Side-chain recognition between a nanobody and a Sutterella KTSC domain

The starting design is a nanobody set against a KTSC domain-containing protein from Sutterella, with all three of its CDR loops and part of its framework touching the target. Every structure here is computed, and every statement about binding comes from a prediction rather than a measurement. Residues are numbered sequentially along each chain, not by an antibody convention.

Target: MKRIPIHRGGITSAGYDRTRRWLDVEFDTKRVLRAENVGSEIADRFLHSSAPHEYWKEEIEDVYTVREISAKESDEEKPAAKKSIDDLKRLFGDL

Starting nanobody: QVQLVESGGGLVQPGRSLRLSCAASGYSGIFKRMAWYRQAPGKQRELVASILETGITDYADSVKGRFTISRDNGKNTVYLQMNSLKPEDTAVYYCNVGPNEYWGQGTQVTVSS

Computed backbone of the complex, before any changes:
Amino acid sequence: MKRIPIHRGGITSAGYDRTRRWLDVEFDTKRVLRAENVGSEIADRFLHSSAPHEYWKEEIEDVYTVREISAKESDEEKPAAKKSIDDLKRLFGDL
Amino acid sequence: QVQLVESGGGLVQPGRSLRLSCAASGYSGIFKRMAWYRQAPGKQRELVASILETGITDYADSVKGRFTISRDNGKNTVYLQMNSLKPEDTAVYYCNVGPNEYWGQGTQVTVSS
């Protein structure tokens, strides 16, 4: 999974894996949290939110199973700029 | 304490339909997310469908167009209408309400001639 920059509300980056239904969010604290079984519509609303940290708290964190992922898991999925654009096309094109 | 009871499973021929129900008791509010999972022998448990209290749904690709999830918030009950059943839909179906990981006991669905 590739993450895109957010840099808003204490969130550094976020990414969505449509096949696995994982939404990964990197916070400014360097923690990466994975919300599991997230549908593409909710992921899309989060990624386009003007207040992503509030959206996470209100609509994701206490709705879905969330776990912290390790640096190893996070490093395998670090974003590349070109692939970040392709990941967004996949997220939106497969509604 | 939250308890989940599934019903509606059984043995059916390919192409037929079943409707699963799961009633939750021991909870006074409305669950933000209700879902159906399934597990076939030797396989990992997989999400089949989920529905949020807002009505937003999500389906596994293998069941889209054939299965419909719905909920009755007044009864804290979630349903799965399963049409055009195939042998690969054979599994134990579990309801789940979350995020607190409350699970039902499971109901067997078998699709076979």

In CDR1, Lys32 and Arg33 rest on target Val63, and Arg33 also meets Tyr64. In CDR2, Leu52 lies against target Ile42 and Ile56 against Glu41. Binder Asp58 touches target Gly39 and forms a salt bridge with Arg21, which also hydrogen-bonds to the backbone of binder Tyr59. In CDR3, Pro99 covers target residues 62 to 64, and Glu101 hydrogen-bonds to Thr65. Framework Tyr37 and Leu47 meet target Asn37. Each variant is compared with the reference, the best design so far, which is initially this one.

With P99K in CDR3, predicted affinity increases. Proline offers only nonpolar contact, whereas lysine forms a salt bridge with target Asp62 and a hydrogen bond to the Glu61 backbone. A flexible cation plausibly suits this acidic helix, even though binder Tyr37 no longer lies snugly against target Asn37. This variant becomes the reference.

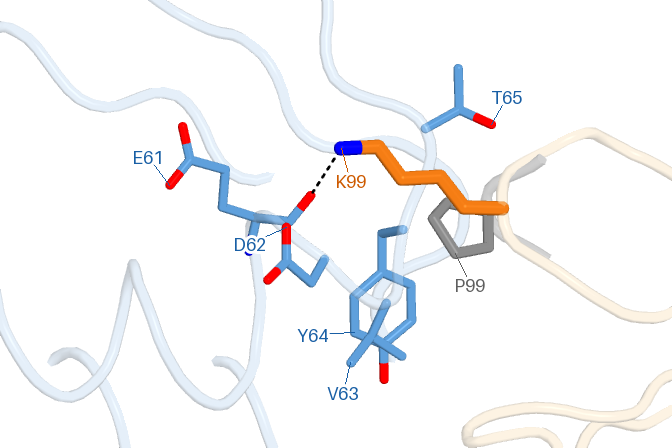
P99K beside target residues Glu61 to Thr65, with the old side chain gray, the new one orange and the target blue. In every panel, a dashed line is a polar contact in that particular model; some don't hold up in repeat predictions, and the text doesn't count them.

The CDR2 edit I56T is expected to reduce affinity sharply. Isoleucine lies against target Glu41, and with the smaller, more polar threonine no reliable binding arrangement emerges. The nonpolar bulk may matter even beside an acid, since glutamate has a hydrocarbon stem.

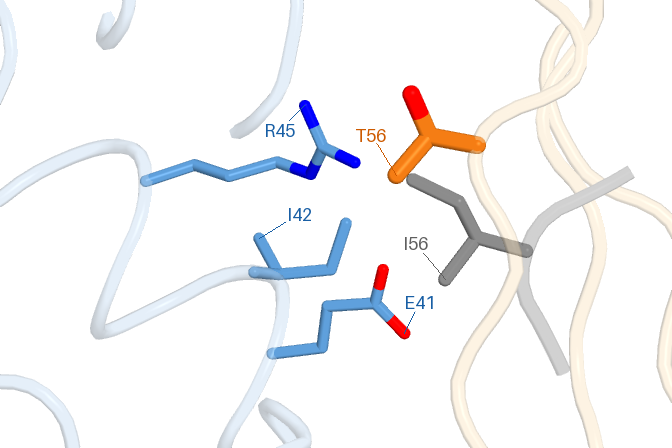
I56T with target Glu41, Ile42 and Arg45.

For R33Y/I56V/D58Q/Y59F, spanning CDR1 and CDR2, predicted affinity decreases greatly. The complex cannot be modelled with confidence. Glutamine lacks the charge that pairs binder Asp58 with target Arg21, but three other contact residues change too, so the cause cannot be isolated.

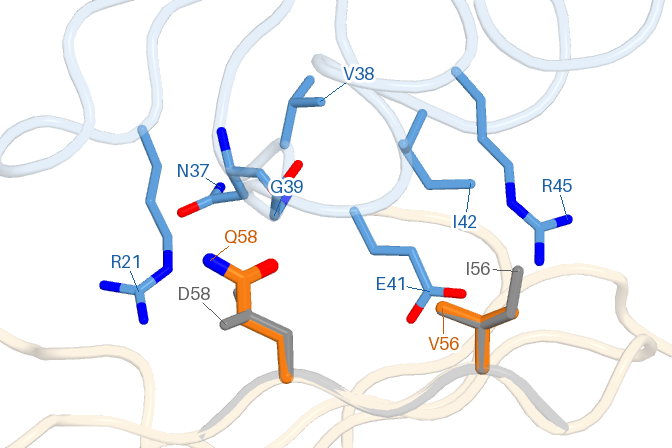
D58Q and I56V overlaid on the earlier pose, near target Arg21, Gly39 and Glu41.

R33I/I56F/D58Q/K99Y, which alters all three loops, also brings a large fall in predicted affinity. No dependable pose remains. The edits remove the charges that pair with target Arg21 and Asp62, along with a cation beside Val63 and Tyr64, and their separate effects are unknown.

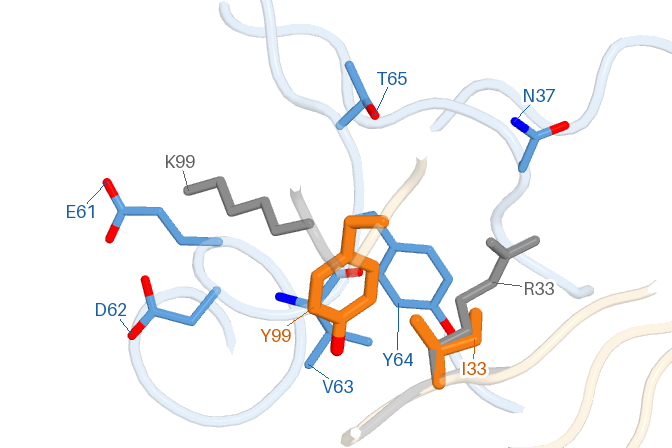
K99Y and R33I overlaid on the earlier pose, near target Asn37 and Glu61 to Thr65.

Y59R, in CDR2, is expected to lower affinity substantially. The backbone hydrogen bond to target Arg21 disappears, and the new arginine only grazes Glu41. The loop sits differently: Leu52 leaves target Ile42, Ile56 moves from Glu41 to Arg45, and Asp58 gains a bond to the Gly39 backbone but approaches the like-charged Glu41. The cost probably reflects this wider displacement.

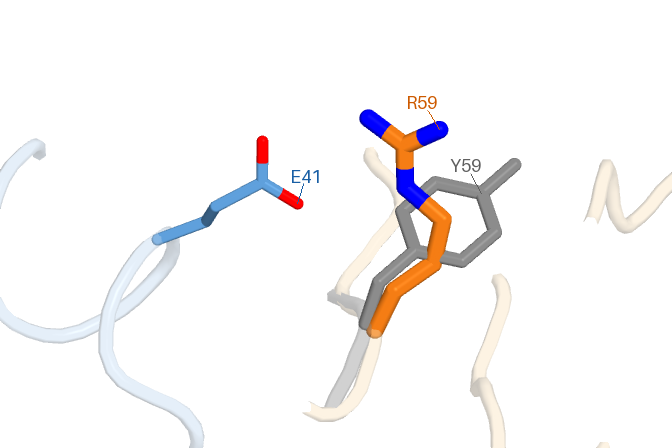
Y59R near target Glu41, with the old binder overlaid on the new pose.

With Y59T at the same position, predicted affinity is essentially unchanged. Threonine preserves the backbone hydrogen bond to target Arg21, and binder Asn100 gains one to Thr65. The aromatic ring appears dispensable, as suits a contact made through the main chain. The reference keeps tyrosine.

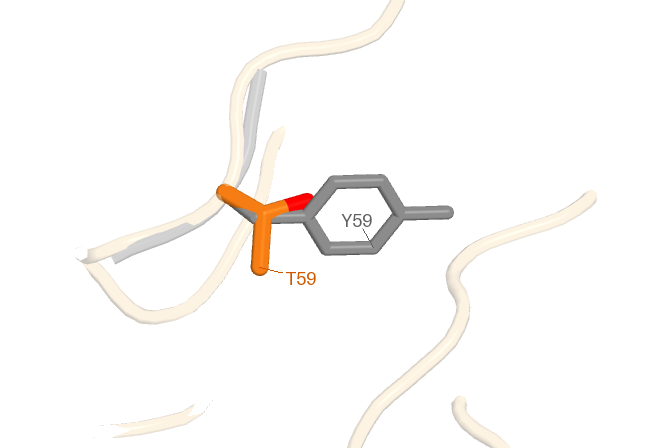
Y59T, with no target residue close enough to draw.

K32R in CDR1 is expected to enhance affinity. Arginine retains the lysine's contact with target Val63 and adds a salt bridge to Glu59 and a hydrogen bond to the Glu58 backbone. The charge is the same, so the gain likely comes from the reach of the guanidinium group and its several hydrogen-bond donors. The reference now carries K32R/P99K.

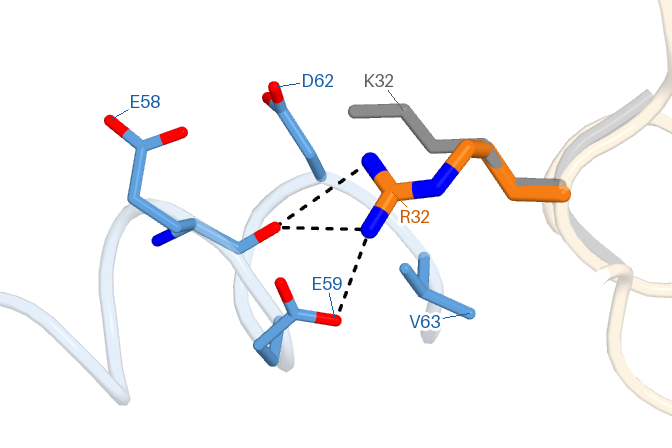
K32R with target Glu58, Glu59, Asp62 and Val63.

T57I in CDR2 leaves predicted affinity about where it is. Neither side chain makes a lasting contact with the target, despite sitting between two residues that do. The edit is set aside.

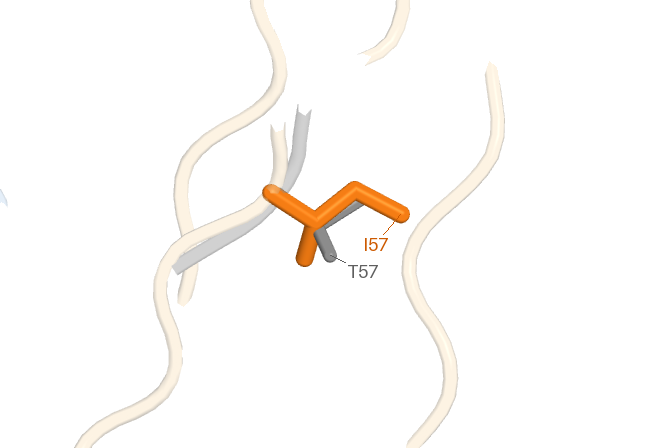
T57I, with the old binder overlaid on the new pose and no target residue close enough to draw.

For R32K/R33L/K99P/N100G, in CDR1 and CDR3, predicted affinity drops steeply. Lys32 lacks the arginine's bonds to target Glu58 and Glu59, and Leu33 keeps Tyr64 but loses Val63. Pro99 and Gly100 merely brush the target, giving up hydrogen bonds to Glu61 and Thr65. Undoing both earlier gains probably contributes, although the other two edits may share the cost.

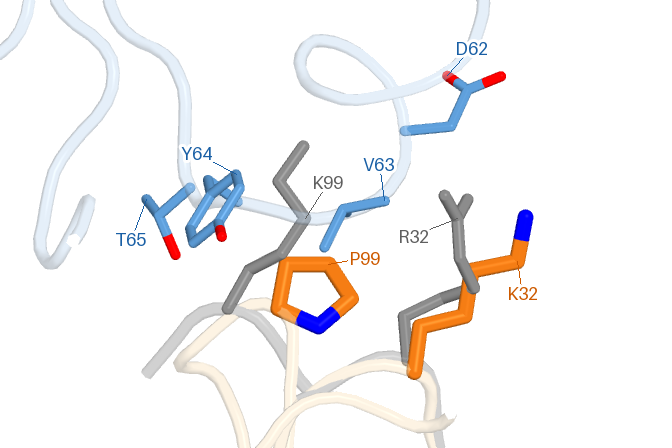
K99P and R32K near target Asp62 to Thr65, with the old binder overlaid on the new pose.

I56V in CDR2 is expected to reduce affinity greatly. Valine is nonpolar and branched like isoleucine, and just one carbon smaller, yet the prediction finds no convincing pose. Hydrophobicity alone therefore seems insufficient beside target Glu41, and length may matter as well.

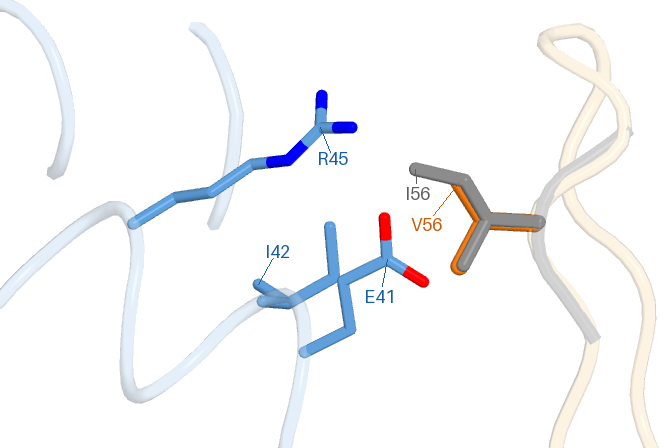
I56V overlaid on the earlier pose, near target Glu41, Ile42 and Arg45.

The CDR2 combination L52Y/I56T/D58E/Y59R produces a large decrease in predicted affinity. The binder's placement becomes uncertain. I56T and Y59R are each costly alone, so the result says little about a ring beside target Ile42 or a longer acid opposite Arg21.

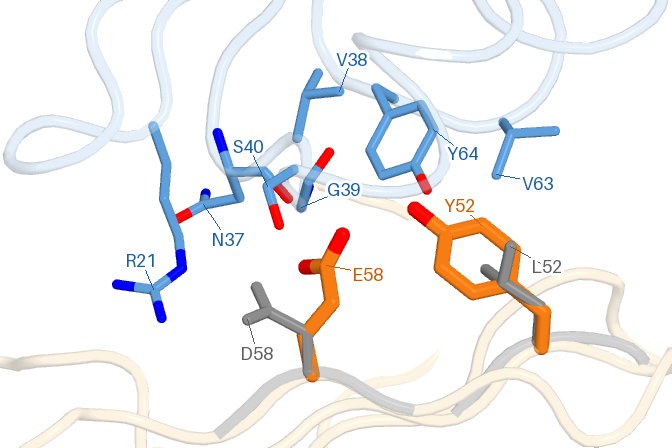
D58E and L52Y overlaid on the earlier pose, near target Arg21, Gly39 and Tyr64.

With I30T in CDR1, predicted affinity decreases. Neither residue touches the target consistently, but the backbone of binder Lys99 loses a hydrogen bond that it makes to target Thr65 in the reference. Ile30 may help support the loops, though direct contacts do not explain the effect.

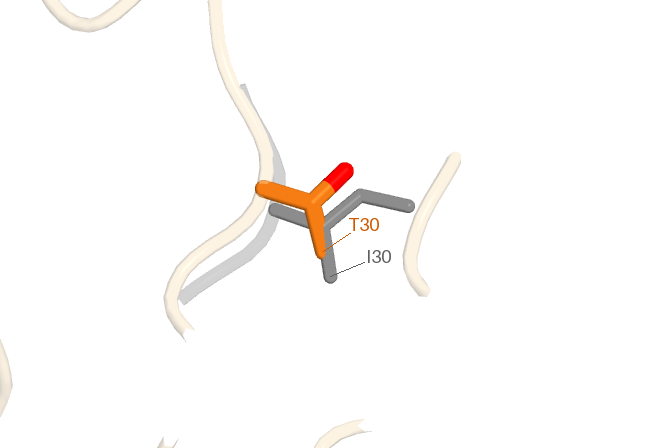
I30T, with no target residue close enough to draw.

R33Q/L52H/I56H/D58L, across CDR1 and CDR2, is expected to weaken binding severely. No trustworthy complex results. Polar rings replace the aliphatic side chains facing target Ile42 and Glu41, while leucine replaces the acidic partner of Arg21. Any of these changes, or the loss of binder Arg33, could be responsible.

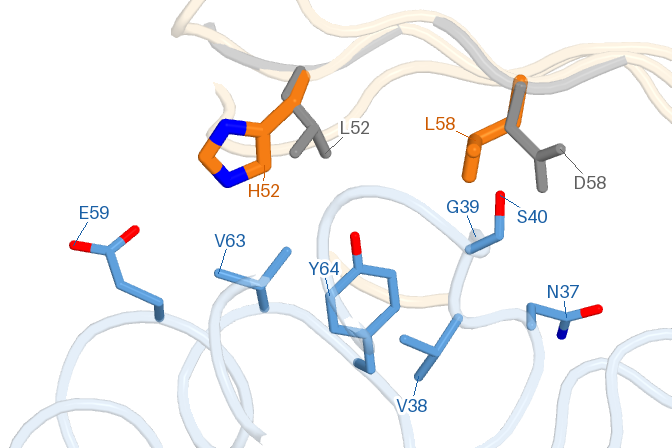
D58L and L52H overlaid on the earlier pose, near target Asn37, Gly39 and Tyr64.

I56T returns, now alongside Arg32, and predicted affinity again falls far. This time a pose is obtained, in which threonine touches target Ile42 in place of Glu41 and binder Tyr37 settles against Asn37. These contacts apparently do not make up for the isoleucine.

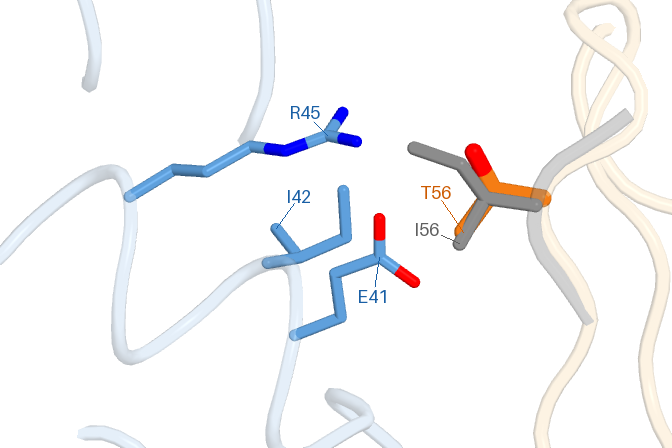
I56T with target Glu41, Ile42 and Arg45.

Y59E in CDR2 lowers predicted affinity by a wide margin. An acid might seem a natural neighbour for target Arg21, but the original contact uses the binder's backbone, and with glutamate the pose is unresolved. Since threonine is tolerated and arginine is not, the position seems to disfavor long charged side chains of either sign.

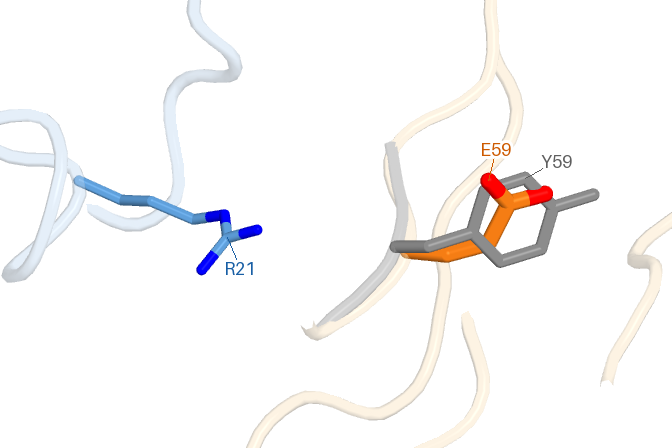
Y59E overlaid on the earlier pose, near target Arg21.

With E53S/T54D/T57I/G98N, in CDR2 and CDR3, predicted affinity increases. None of the replaced residues has a stable target contact. Among the new ones, Asp54 lightly touches target Arg45, and Asn98 skims Asp62 and Val63.

The clearer changes lie elsewhere. Binder Arg33 gains a hydrogen bond to the target's Asn37 backbone. Lys99 recovers its salt bridge with Asp62, absent from the reference model, and trades packing on Val63 for a hydrogen bond between their backbones. Binder Arg32 and Tyr37 lose their hydrogen bonds to target Glu58 and Asn37, respectively. The edits may help by adjusting how the loops sit, but none can be credited individually, and T57I alone is neutral. All four enter the reference.

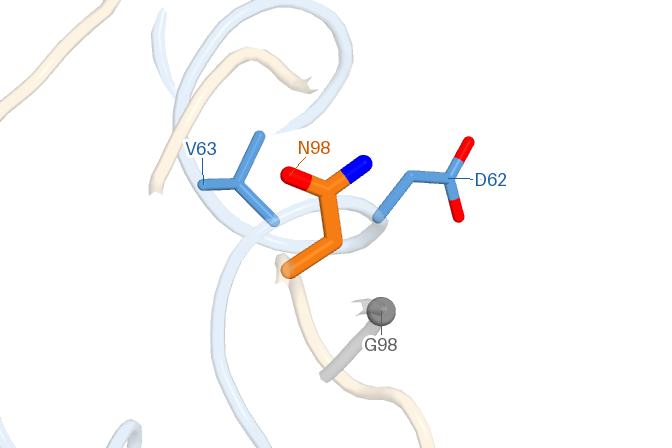
G98N with target Asp62 and Val63.

L52A in CDR2 is expected to reduce affinity greatly. Leucine makes a hydrophobic contact with target Ile42, and with alanine no well-defined complex is found. A lone methyl group is probably too short to fill that space.

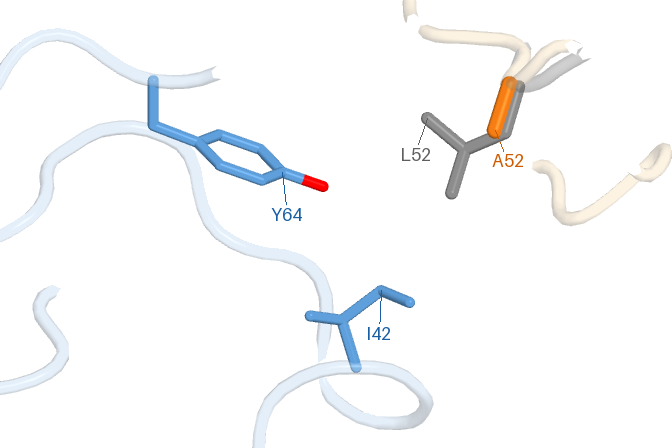
L52A overlaid on the earlier pose, near target Ile42 and Tyr64.

For I56R in the same loop, predicted affinity decreases steeply. Arginine could in principle pair with target Glu41, but Arg45 is also nearby, and the binder finds no secure placement. Together with threonine and valine, this suggests a need for isoleucine's particular size and nonpolar shape.

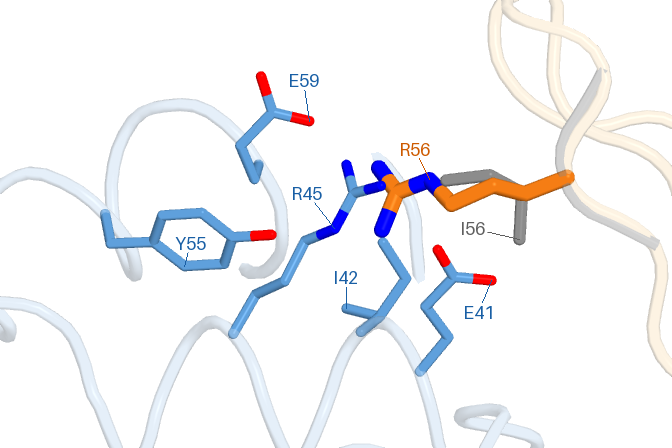
I56R overlaid on the earlier pose, near target Glu41, Ile42, Arg45 and Glu59.

D58S, also in CDR2, causes a large loss of predicted affinity. Serine can form hydrogen bonds but cannot replace the salt bridge to target Arg21, and the modelled pose is no longer reliable. This single edit points to the aspartate as an anchor.

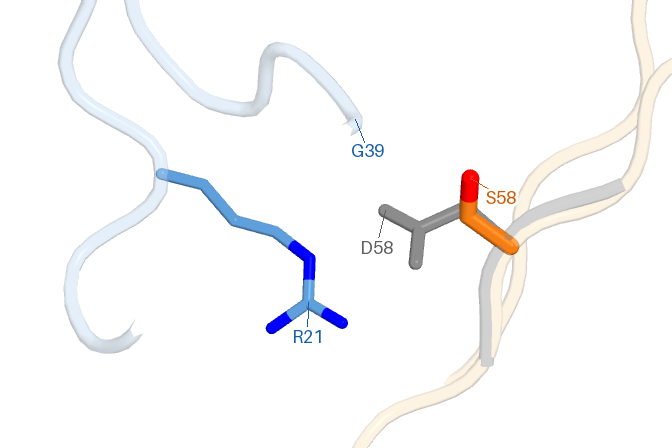
D58S overlaid on the earlier pose, near target Arg21 and Gly39.

The best design overall carries K32R/E53S/T54D/T57I/G98N/P99K. Its predicted affinity is far above that of the start, and its interface is modelled with confidence. In it, framework Asp61 also forms a salt bridge with target Arg18, although binder Lys64 remains close to that same positive charge.

Final nanobody: QVQLVESGGGLVQPGRSLRLSCAASGYSGIFRRMAWYRQAPGKQRELVASILSDGIIDYADSVKGRFTISRDNGKNTVYLQMNSLKPEDTAVYYCNVNKNEYWGQGTQVTVSS

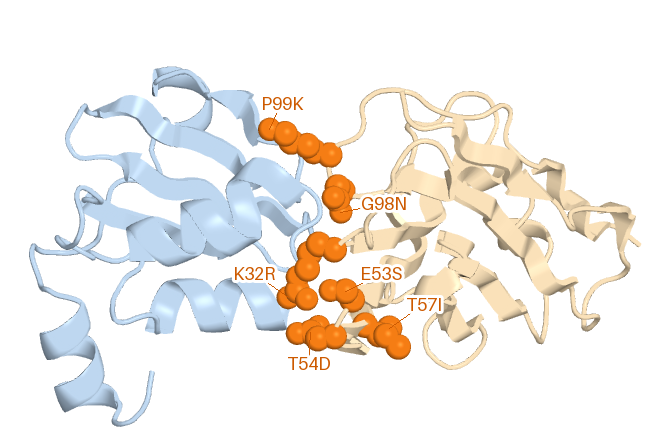
The final complex, with the target pale blue, the binder pale orange and the side chains that differ from the start as orange spheres.

Against this target, the predictions favor positive side chains facing the acidic helix: arginine at binder position 32 for target Glu59, and lysine at 99 for Asp62 and the Glu61 backbone. Arg33 lies over target Val63 and Tyr64, though it is never tested alone. In CDR2, they favor leucine at 52 against target Ile42, isoleucine at 56 against Glu41, and aspartate at 58 opposite Arg21, with a neutral tyrosine or threonine at 59 keeping the backbone bond to that arginine. They disfavor shrinking either aliphatic residue, adding polarity at 30 or 56, neutralizing 58 and charging 59. Positions 53, 54, 57 and 98, at the edge of the interface, leave more room for change.